The site on SsrA-binding protein posed a mixed chemical problem. Aromatic side chains lay among lysines and carboxylates, so an antibody had to cover the rings while placing its own charges on a surface that carried both signs. The structures and binding effects described here were all computed, and none was measured.

Target sequence: MKIVAQNKKALFDYEILKKFKAGILLTGAEVKSIRQSKVNLKGSYVTPDKNAMWIENMHVSPYQPNNQKDYNPTRKRKLLLKQKEIEELTKAFHDKGQTIIGLAIEIEGKFIKLEIAIGRGKKKYDKRETIKKRDLDREMRKKI

Starting antibody Fv: VH: DVQLQESGPSLVKPSQTLSLTCSVTGDFSIKDSWSWIRKFPGNRLEYMGYVNFLGLTRYNPSLKSRISITRDTSKNQYYLDLNSVTTEDTATYYCANRSLDYWGQGTLVTVSA VL: DIVLTQSPATLSVTPGNSVSLSCRASQSIMDQLHWYQQKSHESPRLLIKAAKILESGIPSRFSGSGSGTDFTLSINSVETEDFGMYFCQQSFDTPYTFGGGTKLEIK

Modelled complex:
Amino acid sequence: MKIVAQNKKALFDYEILKKFKAGILLTGAEVKSIRQSKVNLKGSYVTPDKNAMWIENMHVSPYQPNNQKDYNPTRKRKLLLKQKEIEELTKAFHDKGQTIIGLAIEIEGKFIKLEIAIGRGKKKYDKRETIKKRDLDREMRKKI
Amino acid sequence: DVQLQESGPSLVKPSQTLSLTCSVTGDFSIKDSWSWIRKFPGNRLEYMGYVNFLGLTRYNPSLKSRISITRDTSKNQYYLDLNSVTTEDTATYYCANRSLDYWGQGTLVTVSA
Amino acid sequence: DIVLTQSPATLSVTPGNSVSLSCRASQSIMDQLHWYQQKSHESPRLLIKAAKILESGIPSRFSGSGSGTDFTLSINSVETEDFGMYFCQQSFDTPYTFGGGTKLEIK
């Protein structure tokens, strides 16, 4: 078992309520990039759509750029979860103050797994929260 | 608690862009997401979409490419642009949080020549 | 899109009596059905979330029941401030959708 990416900032910004482990529907090139740790979870989030969960804003670098024309490194990607997990996550997504975030990517033998969590954003308003918001905006611009 | 306030013009001509601002104050998290909803004459409500704290959006497909929801997190302001409006876009426009438990007071926008 | 059908369209009631409002979904939405009240010249107000959970600050005469496709909002002993429009809304799938509403009016 090998951890190839972590979203350490998420533990700072969120109260973690419950964790899930999911598969990710990936291309062969994306699998190769992830096995080389060429993946970034910073600023990623998970949304429900069409009775499925999708990870968005997860950056996977192209493996062979010359062979991957029109590749979008931040394309949304379908998560592989049990139906009961999809239902629980969909309910949590709508609940007040909750969101679903990507925490870590692990390699478990042949399989790439994404740890996701239901989190609640911290509500304390102060200068620290304002500073965090500006810092997060700057980080998002860098990823683009 | 959270307070939301819509602002913008009350009259827009057909084919123009309807532009509204939602200002958010009170005890909210910087990780919250904000929605736009409209109520047509005849009491029909339509969910328009949301923007999250990262600027990523989810739109109602019925609005296709006409809708844009954006934000300025330093001002805690969230914006709705609806392009190429017609008289059928006449409605009261609300902003709300994503779970739809905090609503602004709404602003009536009339689209007429 | 998930269609929510509310019935009746209008419900006339004498204050003090109890009423039930129906919302039916075009497919199962589990318990992801929410109820709103909207009085004249006001914004919608959340009453019941997740079919059955009373929102903070809402009087206990309001209650919700149902799951799957059939949902009910009940008002025990209607008061004069309860008259207005009632909407259901689903959060099971995008786009979120609303019912057409039930008008509660004085008999």
């Amino acid at each position: 078992m090998k951890i190839v990416a972590q979203n350490k900032k998420a533990l700072f910004d969120y109260e973690i309520l419950k964790k899930f482990k999911a598969g990710i529907l990936l291309t062969g090139a994306e699998v190769k990039s992830i096995r080389q740790s060429k993946v970034n979870l910073k600023g990623s989030y998970v949304t429900p759509d069409k009775n499925a969960m999708w990870i968005e804003n997860m950056h996977v670098s192209p493996y062979q750029p010359n062979n991957q024309k029109d590749y979008n490194p931040t394309r949304k990607r379908k998560l592989l979860l049990k139906q009961k997990e999809i239902e629980e996550l969909t309910k949590a997504f709508h609940d007040k103050g909750q969101t679903i975030i990507g925490l870590a990517i692990e390699i478990e033998g042949k399989f790439i797994k994404l740890e996701i969590a239901i989190g609640r954003g911290k509500k304390k308003y102060d200068k620290r929260e304002t500073i965090k918001k500006r810092d997060l905006d700057r980080e998002m611009r860098k990823k683009i | 608690d959270v307070q939301l306030q819509e602002s913008g013009p009350s009259l827009v001509k057909p084919s123009q862009t309807l532009s509204l601002t939602c200002s958010v104050t009170g005890d909210f998290s910087i990780k919250d997401s904000w929605s736009w909803i409209r109520k047509f004459p005849g009491n029909r409500l339509e969910y328009m979409g949301y923007v999250n704290f990262l600027g990523l959006t989810r739109y109602n497909p019925s609005l296709k490419s006409r809708i844009s929801i954006t934000r300025d997190t330093s001002k805690n302001q969230y914006y709705l642009d609806l392009n190429s409006v017609t008289t059928e876009d006449t409605a009261t426009y609300y902003c709300a949080n994503r779970s739809l438990d905090y609503w602004g007071q709404g602003t009536l926008v009339t689209v007429s020549a | 899109d998930i269609v929510l059908t509310q019935s009746p369209a209008t419900l006339s009631v004498t204050p003090g009596n109890s009423v039930s409002l129906s919302c039916r979904a075009s497919q199962s939405i589990m318990d992801q059905l929410h109820w709103y009240q909207q009085k004249s010249h006001e914004s919608p107000r959340l009453l019941i979330k997740a079919a059955k959970i009373l929102e903070s600050g809402i009087p206990s005469r309001f209650s919700g029941s149902g799951s799957g496709t059939d949902f009910t909002l009940s008002i025990n002993s209607v008061e004069t401030e309860d008259f207005g429009m009632y909407f259901c809304q689903q959060s099971f799938d995008t786009p979120y959708t609303f019912g057409g509403g039930t008008k509660l009016e004085i008999k």

Numbering runs sequentially along each chain, not by an antibody scheme. Antibody residues are marked VH or VL, and unmarked residues belong to the target.

In the starting model, CDR-H3 and the VL loops gathered around a target helix bearing E87, K91, F93 and H94, and the loop after it containing K96. CDR-H2 lay against the strand bearing Y45, while CDR-H1 reached D13 and G121. Each trial was compared with the parent sequence, meaning the best design up to that point.

## Trial 1: VH Y102→D

VH Y102, in CDR-H3, packed against K96. Replacing it with aspartate was predicted to strengthen binding, and the mutant became the parent sequence.

VH D102 formed a salt bridge with K96, while VH D101 gave up its own bridge to that lysine and VH S99 stopped packing on H94. Position 102 was probably a better place from which to meet the lysine's charge.

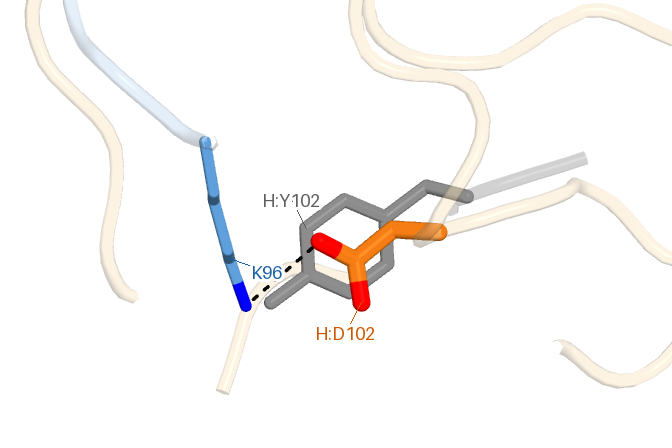
VH Y102→D beside target K96, with the old side chain in gray, the new one in orange and the target in blue. Each close-up shows one of several predicted models, with close polar atoms joined by dashes; the discussion ignores those that don't recur across predictions.

## Trial 2: VH R98→H

VH R98, also in CDR-H3, packed on F93 and hydrogen-bonded to Y45 and the backbone of F93 and Q98. Histidine was predicted to weaken binding greatly and was discarded.

It kept the packing on F93 but none of those hydrogen bonds. A short imidazole presumably could not match the reach and multiple donors of arginine.

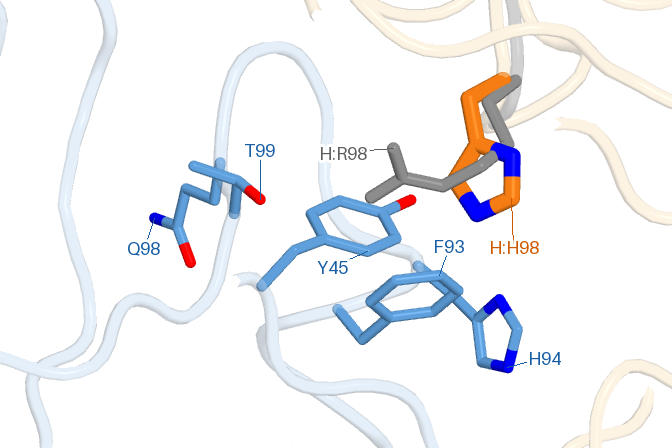
VH R98→H with target Y45, F93, H94, Q98 and T99.

## Trial 3: VL F92→L

VL F92, in CDR-L3, only grazed T90. With leucine there, predicted binding was essentially unchanged, so the parent sequence stayed.

Leucine made the same marginal contact, suggesting that the ring contributed little.

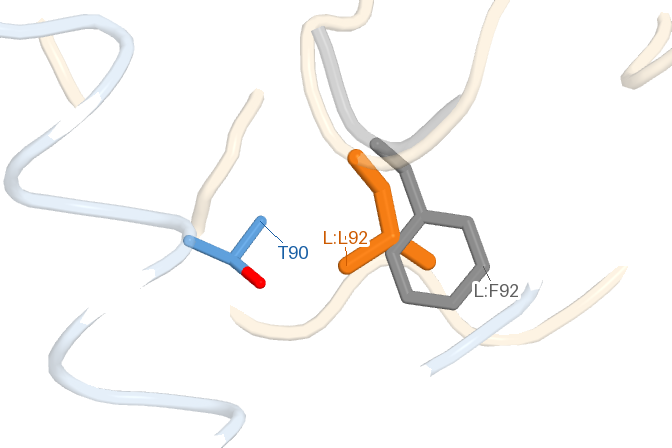
VL F92→L near target T90.

## Trial 4: VH D32→T + VH D101→Y + VL Q89→L

VH D32 in CDR-H1 brushed G97, VH D101 packed on K96, and VL Q89 in CDR-L3 lay at the edge of H94. Together the mutations were predicted to weaken binding sharply, and none was kept.

VH Y101 packed on D95 and K96 and hydrogen-bonded to D95, while the other two new residues made no steady contact. VL K49 gained a salt bridge to D95, but VH S99 and VL H34 lost their hydrogen bonds to H94. The shift away from H94 may have been costly, although no single mutation could be blamed.

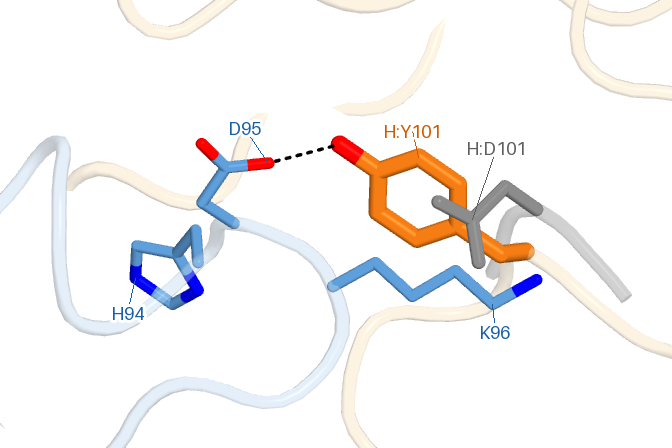
VH D101→Y with target H94, D95 and K96.

## Trial 5: VH D32→N

This trial changed only VH D32, with its faint contact to G97. Despite the similar shape, asparagine was predicted to weaken binding severely and was rejected.

It had no stable target contact. Farther away, VL Y96 lost its hydrogen bond and packing with H94, and VL Q32 moved from K91 to T90. The aspartate may have supported the loop arrangement or complemented this lysine-rich region from a distance.

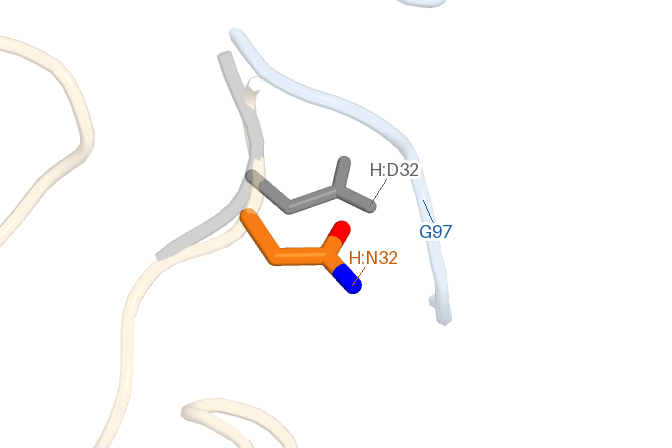
VH D32→N near target G97.

## Trial 6: VH D32→R

The same aspartate beside G97 was changed to a long, positive residue. The mutation was predicted to weaken binding and was dropped.

Arginine found no lasting partner, and the antibody adopted a different pose. Every replacement tried here removed the negative charge, which hinted that it mattered, though direct contacts did not show how.

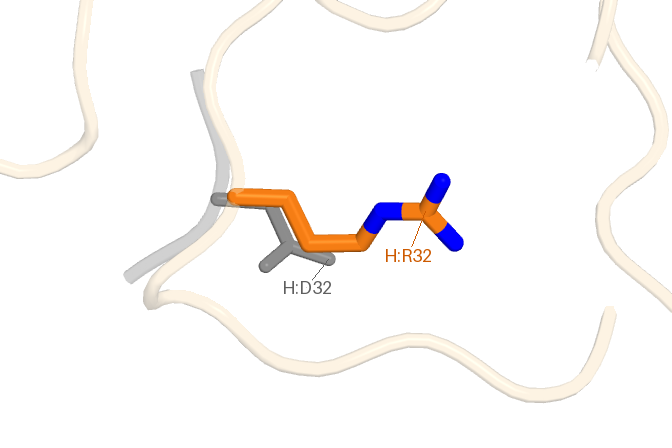
VH D32→R with the old binder overlaid on the new pose and no target residue close enough to draw.

## Trial 7: VH S33→N

VH S33, in CDR-H1, had only a glancing contact with Y45. Predicted binding weakened with asparagine, so serine remained.

The new side chain made no consistent target contact. Its extra size may have been awkward, but the contacts offered no clear explanation.

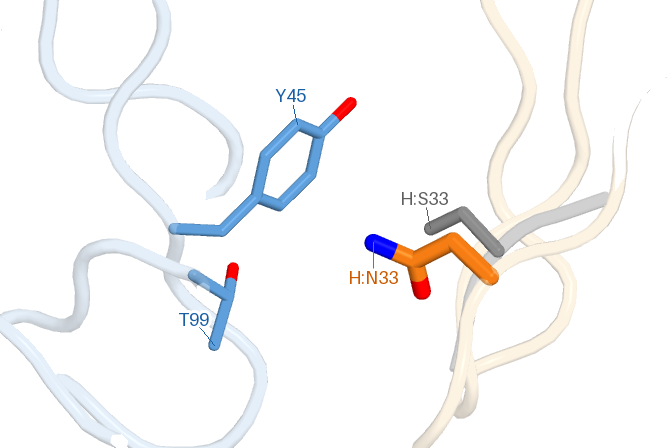
VH S33→N with target Y45 and T99.

## Trial 8: VH D102→F

VH D102 held the salt bridge to K96 introduced in trial 1. Phenylalanine was predicted to weaken binding, and the aspartate was retained.

The ring packed on K96 much as the original tyrosine had. VH S99 regained packing on H94 and VL K49 paired with D95, evidently without making up the loss. Both aromatics fared worse than aspartate, pointing to charge pairing as this position's useful role.

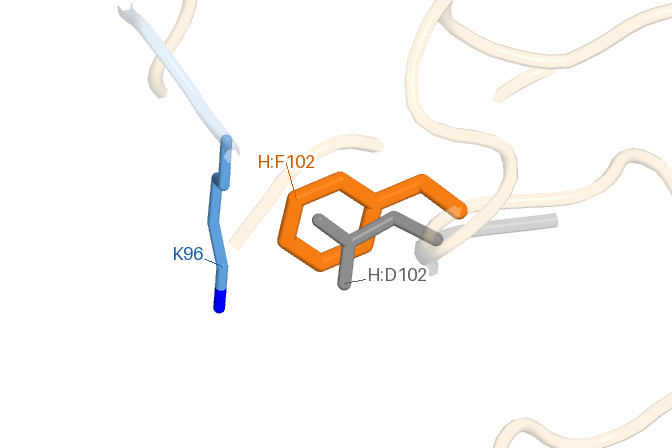
VH D102→F beside target K96.

## Trial 9: VH K31→T + VH S99→R + VL D31→G

VH K31 in CDR-H1 packed on D13, Y14 and G121 and formed a salt bridge with D13, though it sat near the like charges of K9 and K127. VH S99 hydrogen-bonded to H94 through its backbone, and VL D31 in CDR-L1 packed and paired with K91. The combination was predicted to weaken binding drastically and was discarded.

No reliable pose emerged, so new contacts could not be assigned. Removing two salt bridges and enlarging a central residue were all plausible causes.

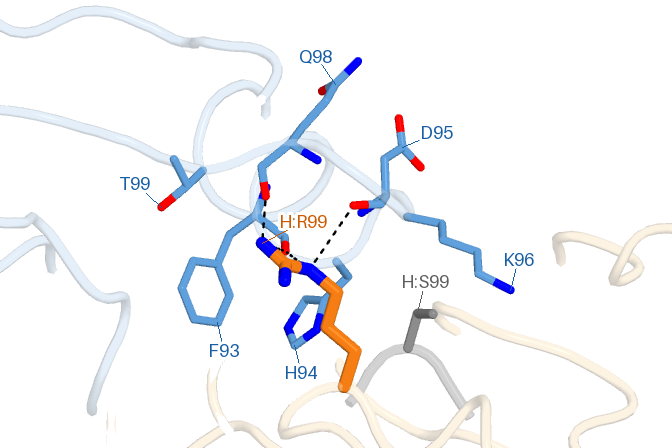
VH S99→R with target F93, H94, D95, K96, Q98 and T99.

## Trial 10: VH S99→Y

Here VH S99, with its backbone bond to H94, was mutated alone. Tyrosine was predicted to weaken binding greatly and was not kept.

Again the complex could not be modelled with confidence. Bulk at this position probably prevented CDR-H3 from settling against the end of the helix.

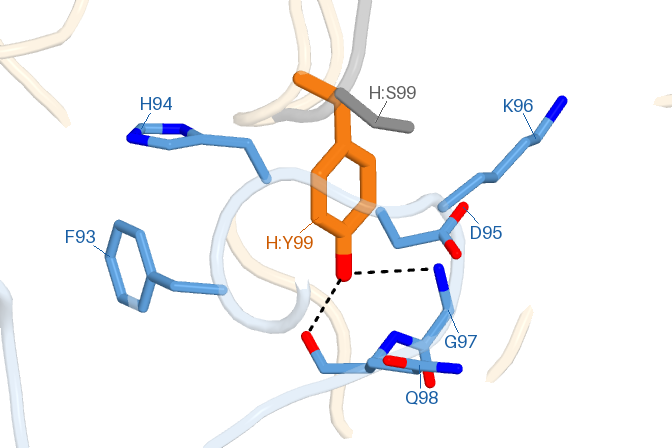
VH S99→Y with target F93, H94, D95, K96, G97 and Q98.

## Trial 11: VL T94→G

In the parent sequence, VL T94 of CDR-L3 made only slight contact with D49. Glycine left predicted binding about where it was and was not adopted.

It made no steady contact, so the threonine side chain appeared dispensable.

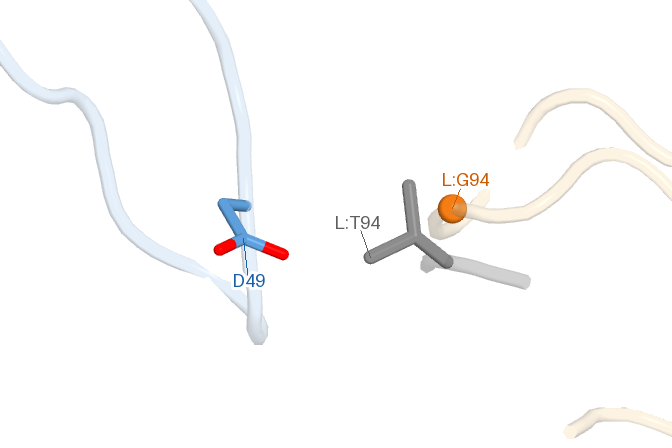
VL T94→G near target D49.

## Trial 12: VL Q89→P

VL Q89 just reached H94. Proline had little effect on predicted binding, and the parent sequence stood.

It had no persistent target contact, while VH S99 picked up packing on D95. The glutamine's brush with H94 was apparently unimportant.

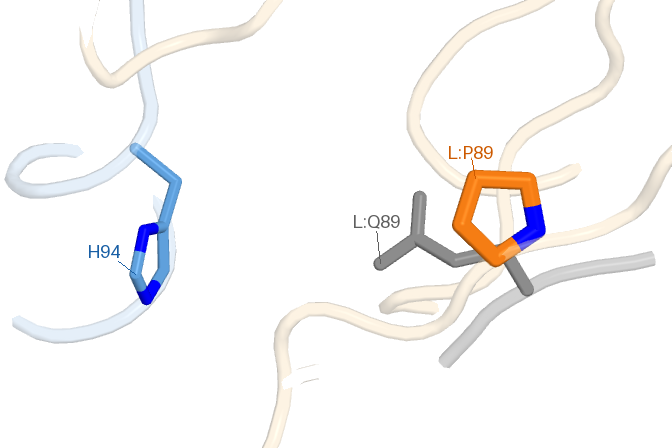
VL Q89→P near target H94.

## Trial 13: VH L56→G

VH L56, in CDR-H2, packed on Y45. Removing its side chain was predicted to strengthen binding, and this design became the parent sequence.

Glycine scarcely contacted Y45, but VH Y50 now packed on F93 and VH R58 hydrogen-bonded to the backbone of P48. Less bulk or greater backbone freedom may have let these neighbours seat better.

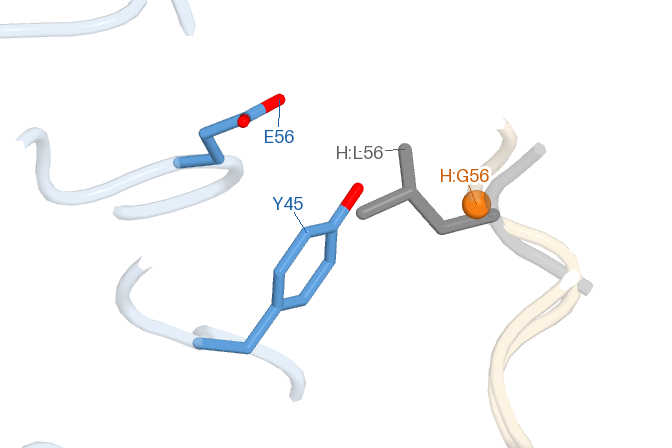
VH L56→G with target Y45 and E56.

## Trial 14: VL S91→G

VL S91, in CDR-L3, packed against H94. This truncation was predicted to weaken binding and was rejected.

Glycine was left almost out of reach of the histidine. The serine probably filled a small but useful space beside the ring.

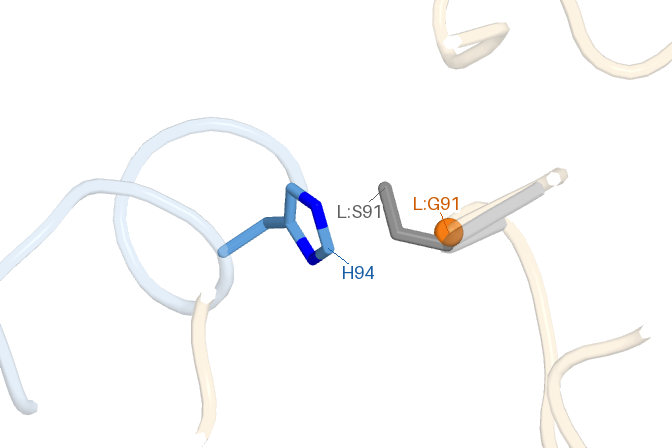
VL S91→G beside target H94.

## Trial 15: VL T94→S

VL T94 now lightly touched D49 and K50. Serine made no appreciable difference to predicted binding, so threonine stayed.

The contacts remained faint, shifting to P48 and D49. Together with the glycine result, this suggested a tolerant position.

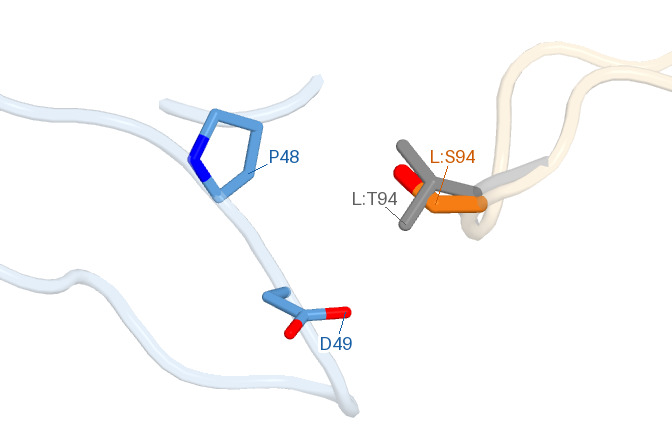
VL T94→S with target P48 and D49.

## Trial 16: VH S99→G

This mutation removed the side chain of VH S99, whose backbone bonded to H94. Binding was predicted to weaken, and serine was kept.

The hydrogen bond survived, so the contacts did not account for the loss. Glycine may have made the loop too flexible. With tyrosine also disfavored, the position seemed to need a side chain, but a small one.

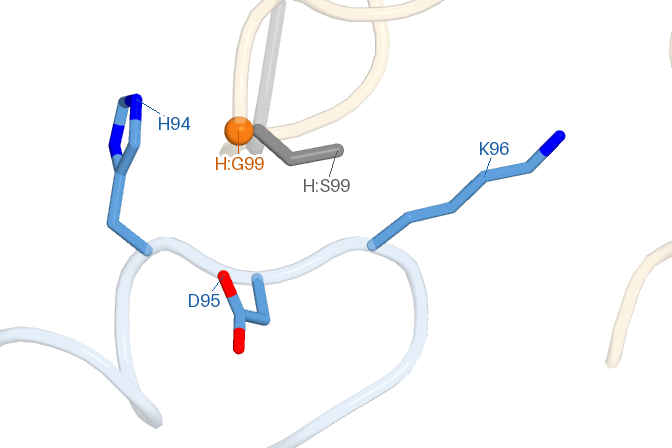
VH S99→G with target H94, D95 and K96.

## Trial 17: VH L54→H + VH N97→E + VL M30→F

VH L54 in CDR-H2 packed on G43 and Y45, VH N97 in CDR-H3 skimmed K96, and VL M30 in CDR-L1 packed on E87. The set was predicted to strengthen binding, and all three were carried forward.

VH H54 and VL F30 kept their predecessors' partners, while VH E97 added packing and a salt bridge with K96. VH L100 and VL K49 gained packing on H94, the latter also bonding to its backbone. VH F53 lost contact with Y14, and VL Y96 lost its hydrogen bond to H94. The added charge pair was a plausible contributor, but no mutation was tested separately.

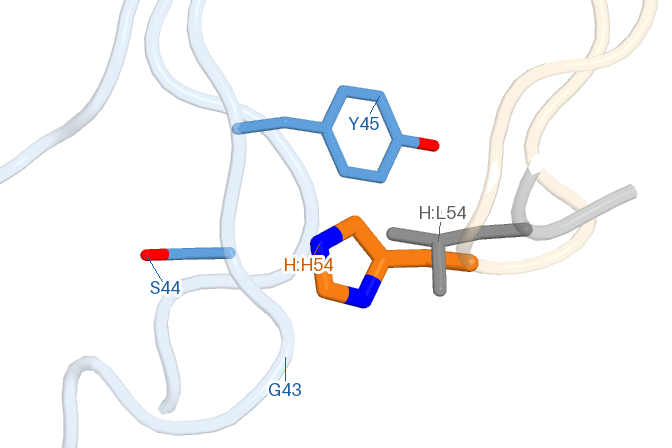
VH L54→H with target G43, S44 and Y45.

## What the target wanted from a binder

The best design combined VH L54→H + VH L56→G + VH N97→E + VH Y102→D + VL M30→F. It had a confidently modelled interface and was predicted to bind much more strongly than the start.

Its sequence: VH: DVQLQESGPSLVKPSQTLSLTCSVTGDFSIKDSWSWIRKFPGNRLEYMGYVNFHGGTRYNPSLKSRISITRDTSKNQYYLDLNSVTTEDTATYYCAERSLDDWGQGTLVTVSA VL: DIVLTQSPATLSVTPGNSVSLSCRASQSIFDQLHWYQQKSHESPRLLIKAAKILESGIPSRFSGSGSGTDFTLSINSVETEDFGMYFCQQSFDTPYTFGGGTKLEIK

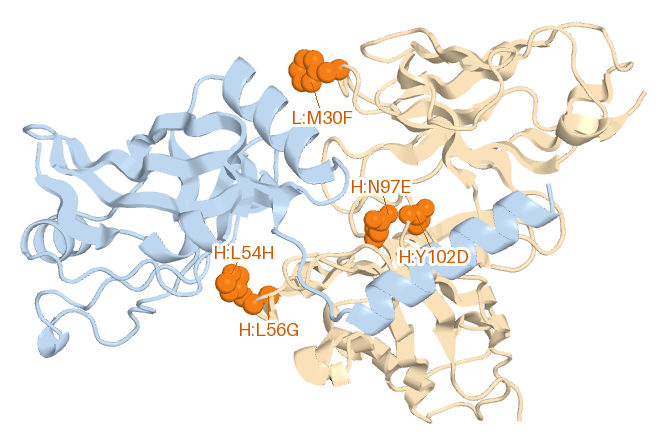
The whole final complex, with the target in pale blue, the binder in pale orange and side chains that differ from the start as orange spheres.

The predictions favored an interface centered on F93, H94 and K96. VH R98 supplied long-reaching donors for the target backbone and, with VH Y50, packed on F93. H94 was enclosed by serine at VH 99 and VL 91, along with VH L100, VL H34, VL K49 and VL Y96. K96 was best met by carboxylates, clearly at VH 102 and possibly at VH 97. Near Y45, glycine was preferred to leucine at VH 56.

Salt bridges from VH K31 to D13, VL D31 to K91, VH D27 to K123 and VH R58 to D49 and E56 completed the modelled interface, though their individual worth was not isolated. VL 89, 92 and 94 tolerated the single substitutions tried.

The predictions argued against shortening VH R98, bulk at VH 99, glycine at VH 99 or VL 91, aromatics at VH 102 and asparagine at VH 33. They also favored keeping aspartate at VH 32, even though it made almost no direct contact with the target.